The target is a DUF2470 domain-containing protein from Pseudomonadota.

Target sequence: MMNISTSLSTALSQSIVEHMNKDHKQALADYVRAYSEYQTFDDVEMVAIHTRHIDLEIVTGEGKVAVAIPLPESANDVSNARQALVILAHESRRTLAKRAQAKQEAEVSSSALEQDNNG

Starting minibinder sequence: SNLIKKALKKRKLGGRPLTEKEIDRIEKVFEKTLKRVRKKNPNISLKDLVVATAFELLDKLGGMDNPAYDKLITEELVKEMIKAAQ

Here is the predicted structure of the unmutated complex.
């Protein structure tokens, strides 16, 4: 069985990491909130992108924490790497939206409040 | 560069050719991004320069919300980008 694994070059990997940290900090935060137990933190950075996962680092009140998140698609070339990061962003936002909706419904049930009449 | 525009005129995405406006925008973003990456990385290889430029190009075109350009970059287009970057 041939054990072939395609991977991003070091230069491409570094360029992706730098670009995500510069322009997409919100997406990185969404990834962490959706795929880890950490919901609040002072900062997030992408540390590395690999074929099948990304490594992030968050800053909490208790220090720096490493977070690894699986990619939904292989990041084996430029188009696939972008697609994986975009899919991950969409899935993260969907998960967070569902979580927020479920929390709101639970709060409405327990408080007996149906609507804010002050508008 | 006319090399990139010529290659883009042959490109179809989702069963349609790129519009003239799309081709002009893609070429402009490619040239601007190539310059910036090269300036920041003066010893970067030509292949790595083009691939990094291509990633940033895709991000500029679609961001995190628009998938229309996700399949824009093919091996054939990368070859033309390398020629254009020389």
């Amino acid at each position: 069985m041939m054990n072939i694994s395609t991977s991003l070059s070091t230069a491409l990997s570094q360029s992706i990491v730098e670009h995500m940290n510069k322009d997409h900090k919100q997406a990185l935060a969404d990834y962490v909130r959706a795929y880890s137990e950490y919901q609040t933190f002072d900062d997030v950075e992408m540390v590395a992108i690999h074929t099948r996962h990304i490594d992030l680092e968050i800053v909490t009140g208790e220090g720096k924490v490493a977070v690894a998140i699986p990619l939904p698609e292989s990041a084996n070339d430029v188009s696939n790497a972008r697609q994986a990061l975009v899919i991950l962003a969409h899935e993260s936002r969907r998960t967070l939206a569902k979580r927020a909706q479920a929390k709101q419904e639970a709060e409405v049930s327990s408080s007996a409040l149906e609507q804010d009449n002050n508008g | 560069s006319n090399l990139i525009k010529k290659a883009l005129k042959k490109r179809k995405l989702g069963g349609r050719p790129l519009t003239e406006k799309e081709i002009d925008r893609i070429e402009k973003v490619f040239e601007k991004t190539l310059k910036r990456v090269r300036k920041k990385n003066p010893n970067i290889s030509l292949k790595d320069l083009v691939v990094a430029t291509a990633f940033e190009l895709l991000d500029k075109l679609g961001g995190m919300d628009n998938p229309a350009y996700d399949k824009l970059i093919t091996e054939e287009l990368v070859k033309e980008m390398i020629k254009a970057a020389q």

All structures and outcomes here were predicted by a model, and none was measured in an experiment.

## Step 1: V51Q

The binder's V51, on helix 3, rested against target L12. Changing it to glutamine made the design more likely to bind, by the model. Q51 kept L12 and also reached target V78, while binder A54 lost its contact with V78 and binder D48 left target A11. The longer side chain probably helped by spanning two hydrophobic residues. This design became the template, the running best on which further changes were made.

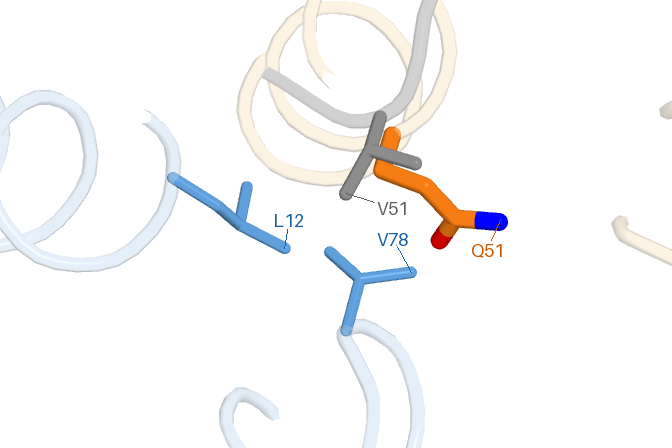
V51Q beside target L12 and V78, with the old side chain in gray, the new one in orange and target residues in blue. Each close-up shows one of several predicted models, with close polar atoms joined by dashes; only those that persist from model to model count as bonds in the text.

## Step 2: D48Y and D59E

Two aspartates on binder helix 3 changed together. D48 hydrogen-bonded to target S9, while D59 hydrogen-bonded to target H19 and H24 and formed a salt bridge with R82. The variant was far inferior by the score and was dropped. The model could not place it reliably on the target. The extra length of glutamate may have upset the polar network at 59, but the bulky tyrosine could equally have been responsible.

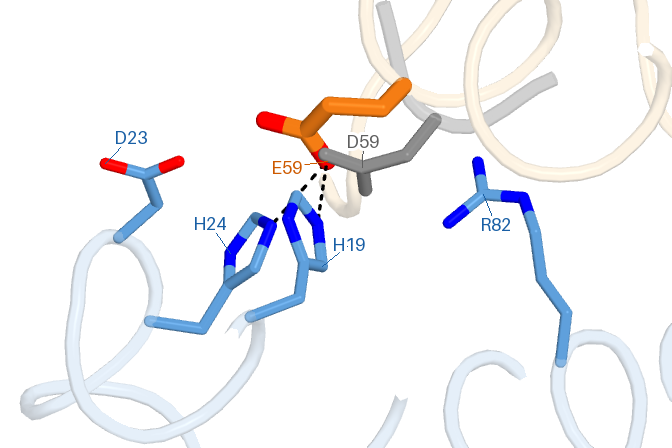
D59E with target H19, D23, H24 and R82.

## Step 3: L46K

L46, on binder helix 3, had no lasting contact with the target. With lysine there, the design was about as likely to bind, by the model, and the template kept leucine. K46 found no partner either, which probably explains the tolerance, although several contacts shifted elsewhere.

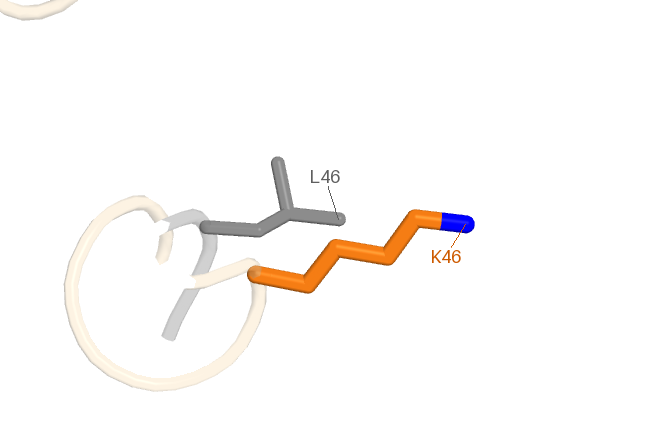
L46K, with no target residue near enough to be drawn.

## Step 4: D70E

On binder helix 4, D70 formed a salt bridge with target R82. Lengthening it to glutamate gave a design inferior by the score, so aspartate stayed. E70 lost the bridge and only grazed target S79 and Q83. With the charge unchanged, the likely cause was geometric: one more methylene carried the carboxylate away from the arginine.

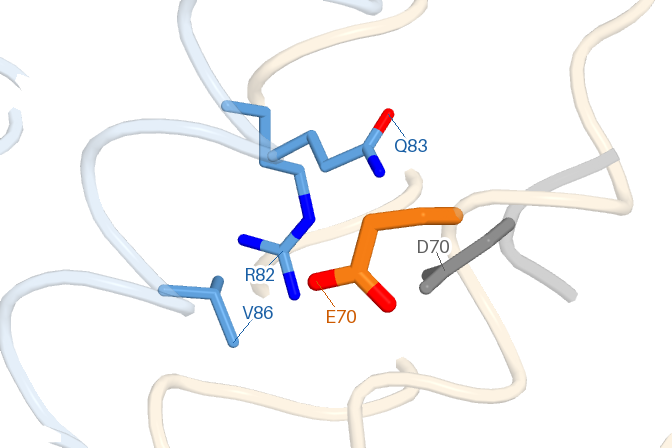
D70E near target R82, Q83 and V86.

## Step 5: L58K and D70T

Both binder residues met target R82, L58 by packing from helix 3 and D70 through its salt bridge. By the model, the double change was far less likely to bind, and it was discarded. K58 still lay against R82 and T70 hydrogen-bonded to it, but the salt bridges from binder positions 59 and 70 were both gone. Adding a positive charge and removing a negative one beside an arginine was plausibly costly, though the two effects could not be separated.

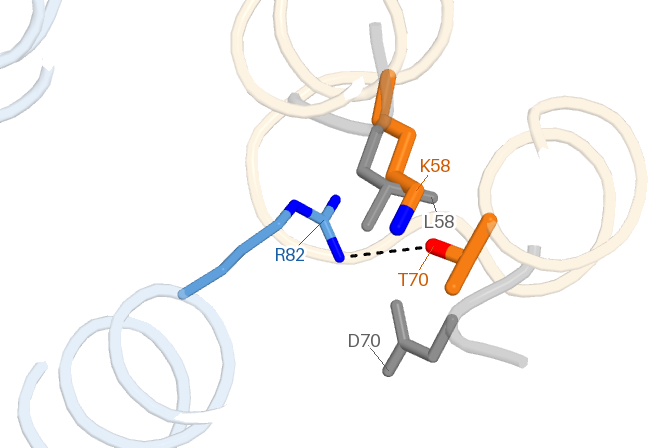
L58K and D70T around target R82.

## Step 6: E56L and G63E

Binder E56, on helix 3, lay against target H19, and G63, in the following loop, made a backbone hydrogen bond to target R82. Replacing both left the design far inferior by the score, and the template stood. No dependable binding arrangement emerged. The loop may need a backbone shape that glycine adopts easily, or leucine may be a poor neighbor for the histidine.

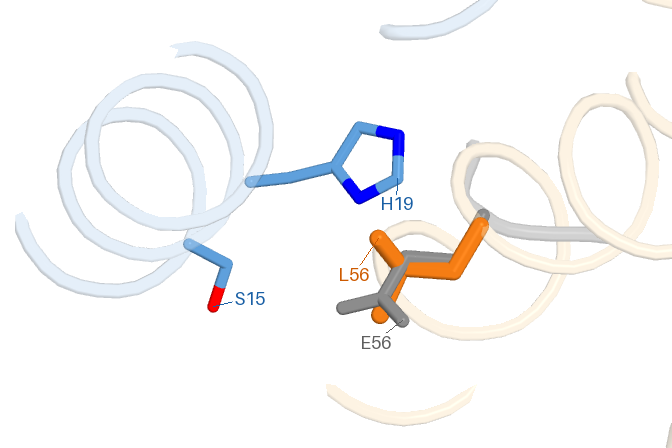
E56L next to target S15 and H19.

## Step 7: Q51I and F55V

On binder helix 3, Q51 touched target L12 and V78, while F55 nestled among target I16, H19, V78, R82 and L85. The variant was far less likely to bind, by the model, and neither change was kept. Its position on the target was too uncertain to read contacts from. Valine probably left much of the ring's space empty, and two beta-branched residues may also have weakened the helix.

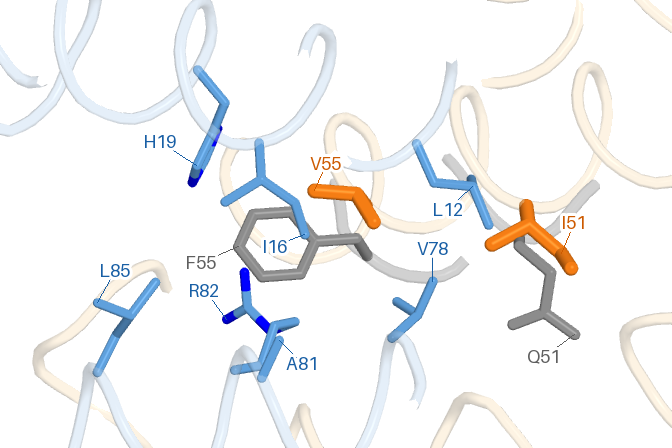
Q51I and F55V among target L12, I16, H19, V78, R82 and L85.

## Step 8: L58H

Binder L58, which leaned on target R82, changed alone this time. The score put the histidine variant far below the template, which was retained. H58 still packed against R82 and added a hydrogen bond to it. However, binder F55 lost target L85, binder E56 lost target H19, and binder M64 lost its backbone bond to target H90. Fitting a rigid polar ring here seemed to disturb the surrounding interface by more than one hydrogen bond could repay.

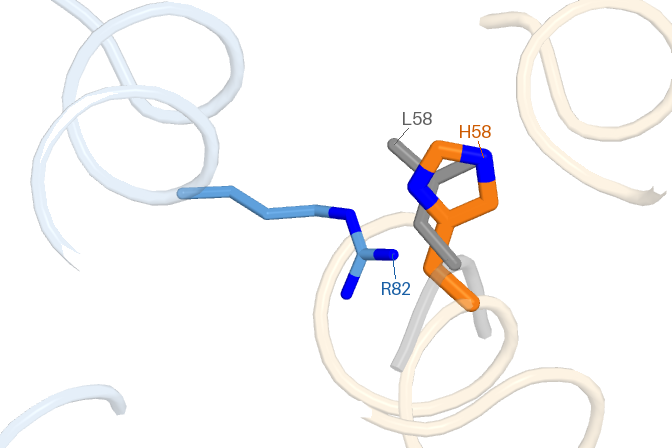
L58H beside target R82.

## Step 9: V37F and G63H

V37, on binder helix 2, only brushed target S15, and the binder's loop residue G63 bonded through the backbone to target R82. Enlarging both made binding far less likely, by the model, and the pair was set aside. The prediction settled on no trustworthy complex. As in step 6, losing the glycine may have distorted the loop, but phenylalanine could also have crowded helix 2.

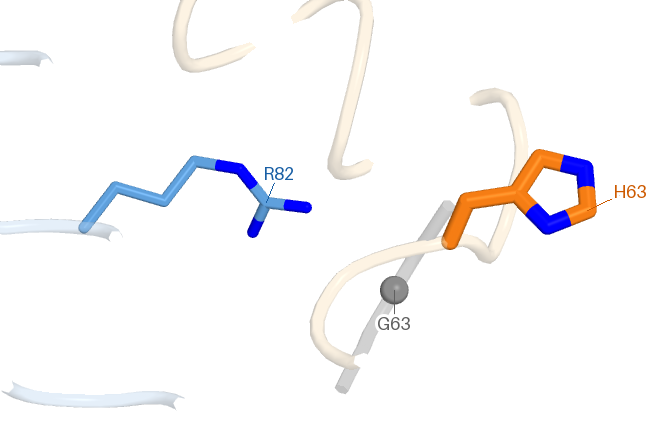
G63H next to target R82.

## Step 10: I44L

I44 sat in a binder loop against target A11. The leucine version was about level by the score, so isoleucine remained. L44 made the same contact, suggesting that either isomer could cover this small hydrophobic spot. Elsewhere, the salt bridge from binder K40 to target E18 disappeared, while binder D65 gained a backbone bond to target H90.

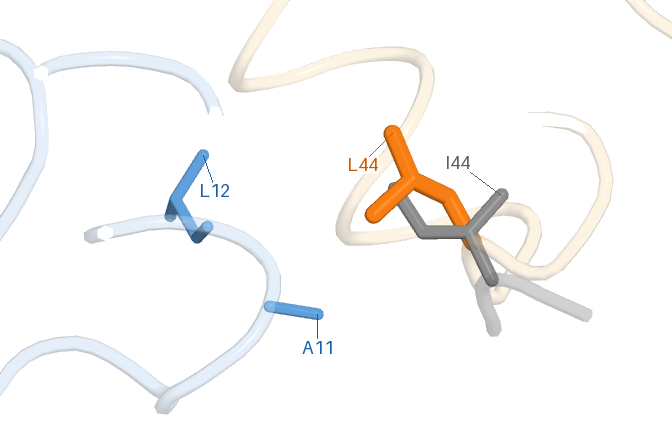
I44L with target A11 and L12.

## Step 11: F55W

Binder F55, surrounded by target I16, H19, V78, R82 and L85, was exchanged for a larger aromatic residue. The result was less likely to bind, by the model, and was not carried forward. W55 reached target L12 but gave up H19 and V78. Nearby, binder D59 lost its hold on H19 and its salt bridge with R82. The indole was apparently too large to fit without disturbing that polar network.

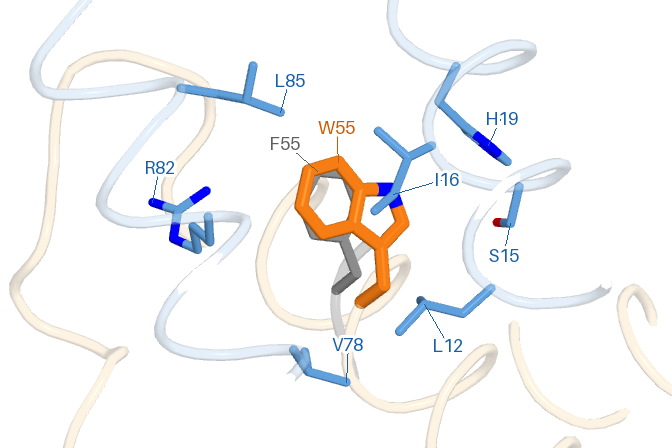
F55W amid target L12, I16, H19, V78, R82 and L85.

## Step 12: F55L

The same binder phenylalanine, in its largely hydrophobic pocket, next became leucine. This design was inferior by the score, and F55 stayed. L55 held on to target I16, V78 and R82 but no longer packed against H19 or L85. Leucine likely supplied suitable hydrophobicity without the reach and flat face of the ring.

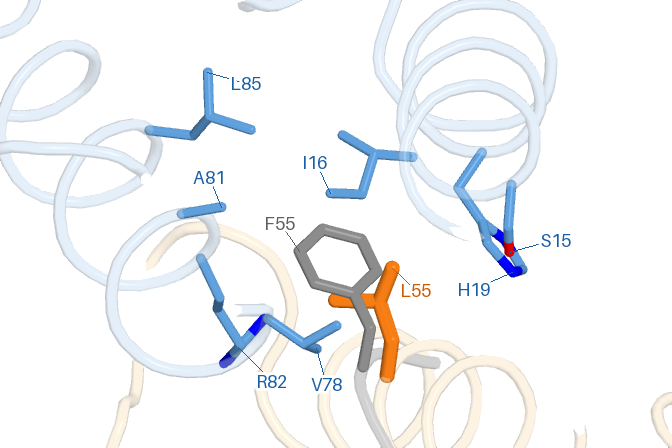
F55L amid target I16, H19, V78, R82 and L85.

## Step 13: F55V and M64E

A change at the binder's pocket residue F55 was paired with one at its loop residue M64, which lay against target M20, H24 and V86 and made a backbone bond to H90. By the model, binding became far less likely, and the template was unchanged. The variant had no reliable placement. Shrinking one hydrophobic anchor and charging another could each have done harm, and neither was tested alone.

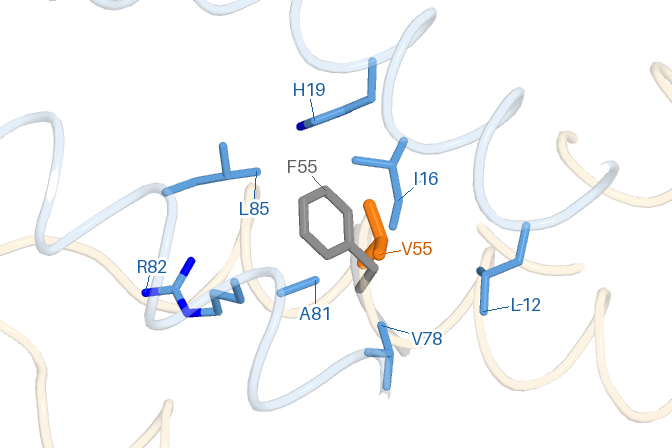
F55V, laid onto the earlier design's pose, with target I16, H19, V78, R82 and L85.

## Step 14: F55Q

Glutamine replaced binder F55, whose ring had contacted target I16, H19, V78, R82 and L85. This single change was far inferior by the score and was rejected. The model found no convincing way to seat the binder. A polar amide is expensive to bury among hydrophobic side chains, which may be why it fared worse than leucine or tryptophan.

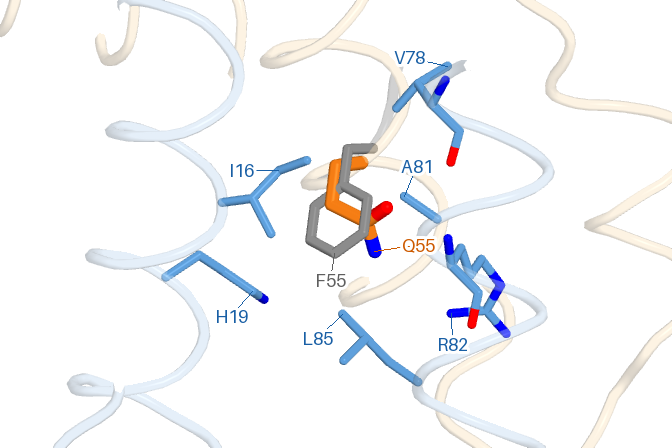
F55Q, superimposed on the earlier design's pose, with target I16, H19, V78, R82 and L85.

## Step 15: P67L

P67, at the start of binder helix 4, made no consistent contact with the target. With leucine in its place, the design was more likely to bind, by the model, and became the template. L67 packed against target Q83 and V86, and backbone hydrogen bonds appeared from binder D65 to target H90 and from binder N66 to target R82. The gain probably came from covering more target surface, perhaps helped by freeing the adjacent loop from proline's constraint.

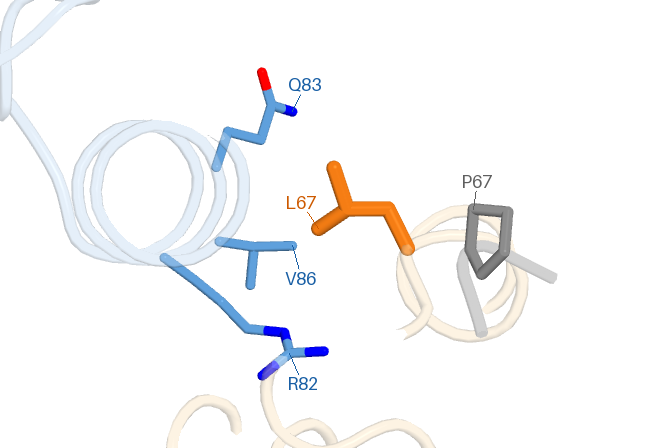
P67L beside target R82, Q83 and V86.

## Step 16: A54R and L58A

On binder helix 3, A54 had no stable target partner, while L58 lay against target R82 and now also made a backbone bond to it. The pair proved superior by the score, and both changes entered the template. R54 only skimmed target V78 and S79, and A58 kept the packing against R82 without the backbone bond. Binder K60 gained a salt bridge with target D23, although it and binder R36 both came near the like-charged target K22. A smaller residue at 58 may have let the helix settle differently, but the contacts did not show which change helped.

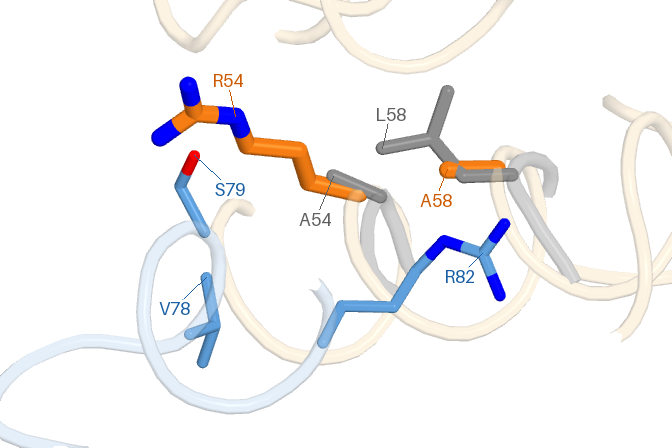
A54R and L58A with target V78, S79 and R82.

## Step 17: R36H

R36, on binder helix 2, held its positive charge close to target K22. Histidine left the likelihood of binding essentially unchanged, by the model, and was not adopted. H36 made only glancing contact with target E18 and K22. Any repulsion from the arginine was presumably too mild for its removal to matter.

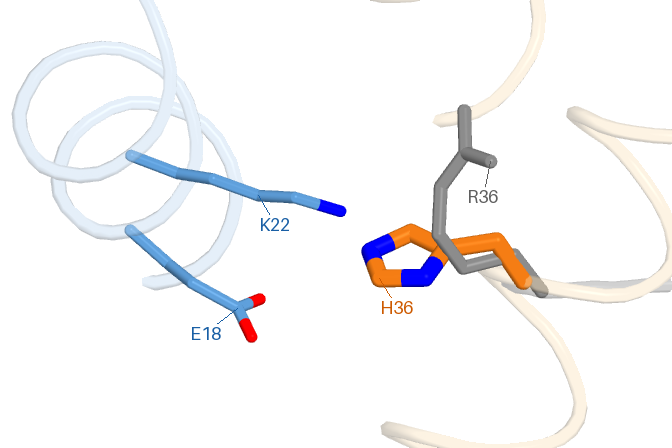
R36H near target E18 and K22.

## The final design

The best design was the template from step 16, carrying V51Q, A54R, L58A and P67L. It was far superior to the start by the score, and its interface was predicted with confidence.

Final sequence: SNLIKKALKKRKLGGRPLTEKEIDRIEKVFEKTLKRVRKKNPNISLKDLVQATRFELADKLGGMDNLAYDKLITEELVKEMIKAAQ

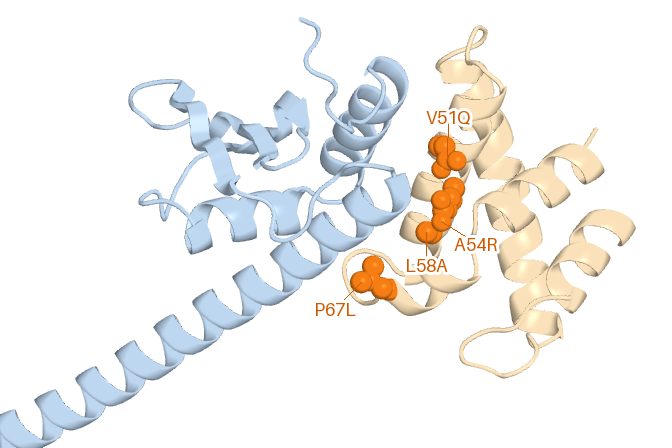
The whole final complex, with the target in pale blue, the binder in pale orange and side chains that differ from the start as orange spheres.

## What the target wants from a binder

The predictions favor an interface built on binder helix 3, the following loop and the start of helix 4. Its center is F55, set among target I16, H19, V78, R82 and L85, where larger, smaller and polar replacements all did worse. Around it, they favor side chains that extend the packing: binder Q51 across target L12 and V78, and binder L67 on target Q83 and V86. Binder M64 supplies another hydrophobic anchor, against target M20, H24, A27, V86 and A89.

Target R82 is the polar hub. The favored design meets it with aspartates at binder positions 59 and 70 and backbone bonds from G63 and N66, while D59 also bonds to target H19 and H24. Binder position 58 appears to prefer a nonpolar residue, either leucine or, alongside R54, alanine. The case for D59, G63 and M64 is less direct, since each changed only in a pair.

The predictions argue against a polar residue at binder position 55, histidine or probably lysine at 58, a longer acid at 70, and possibly any side chain at 63. The changes tried at binder positions 36, 44 and 46 made little difference.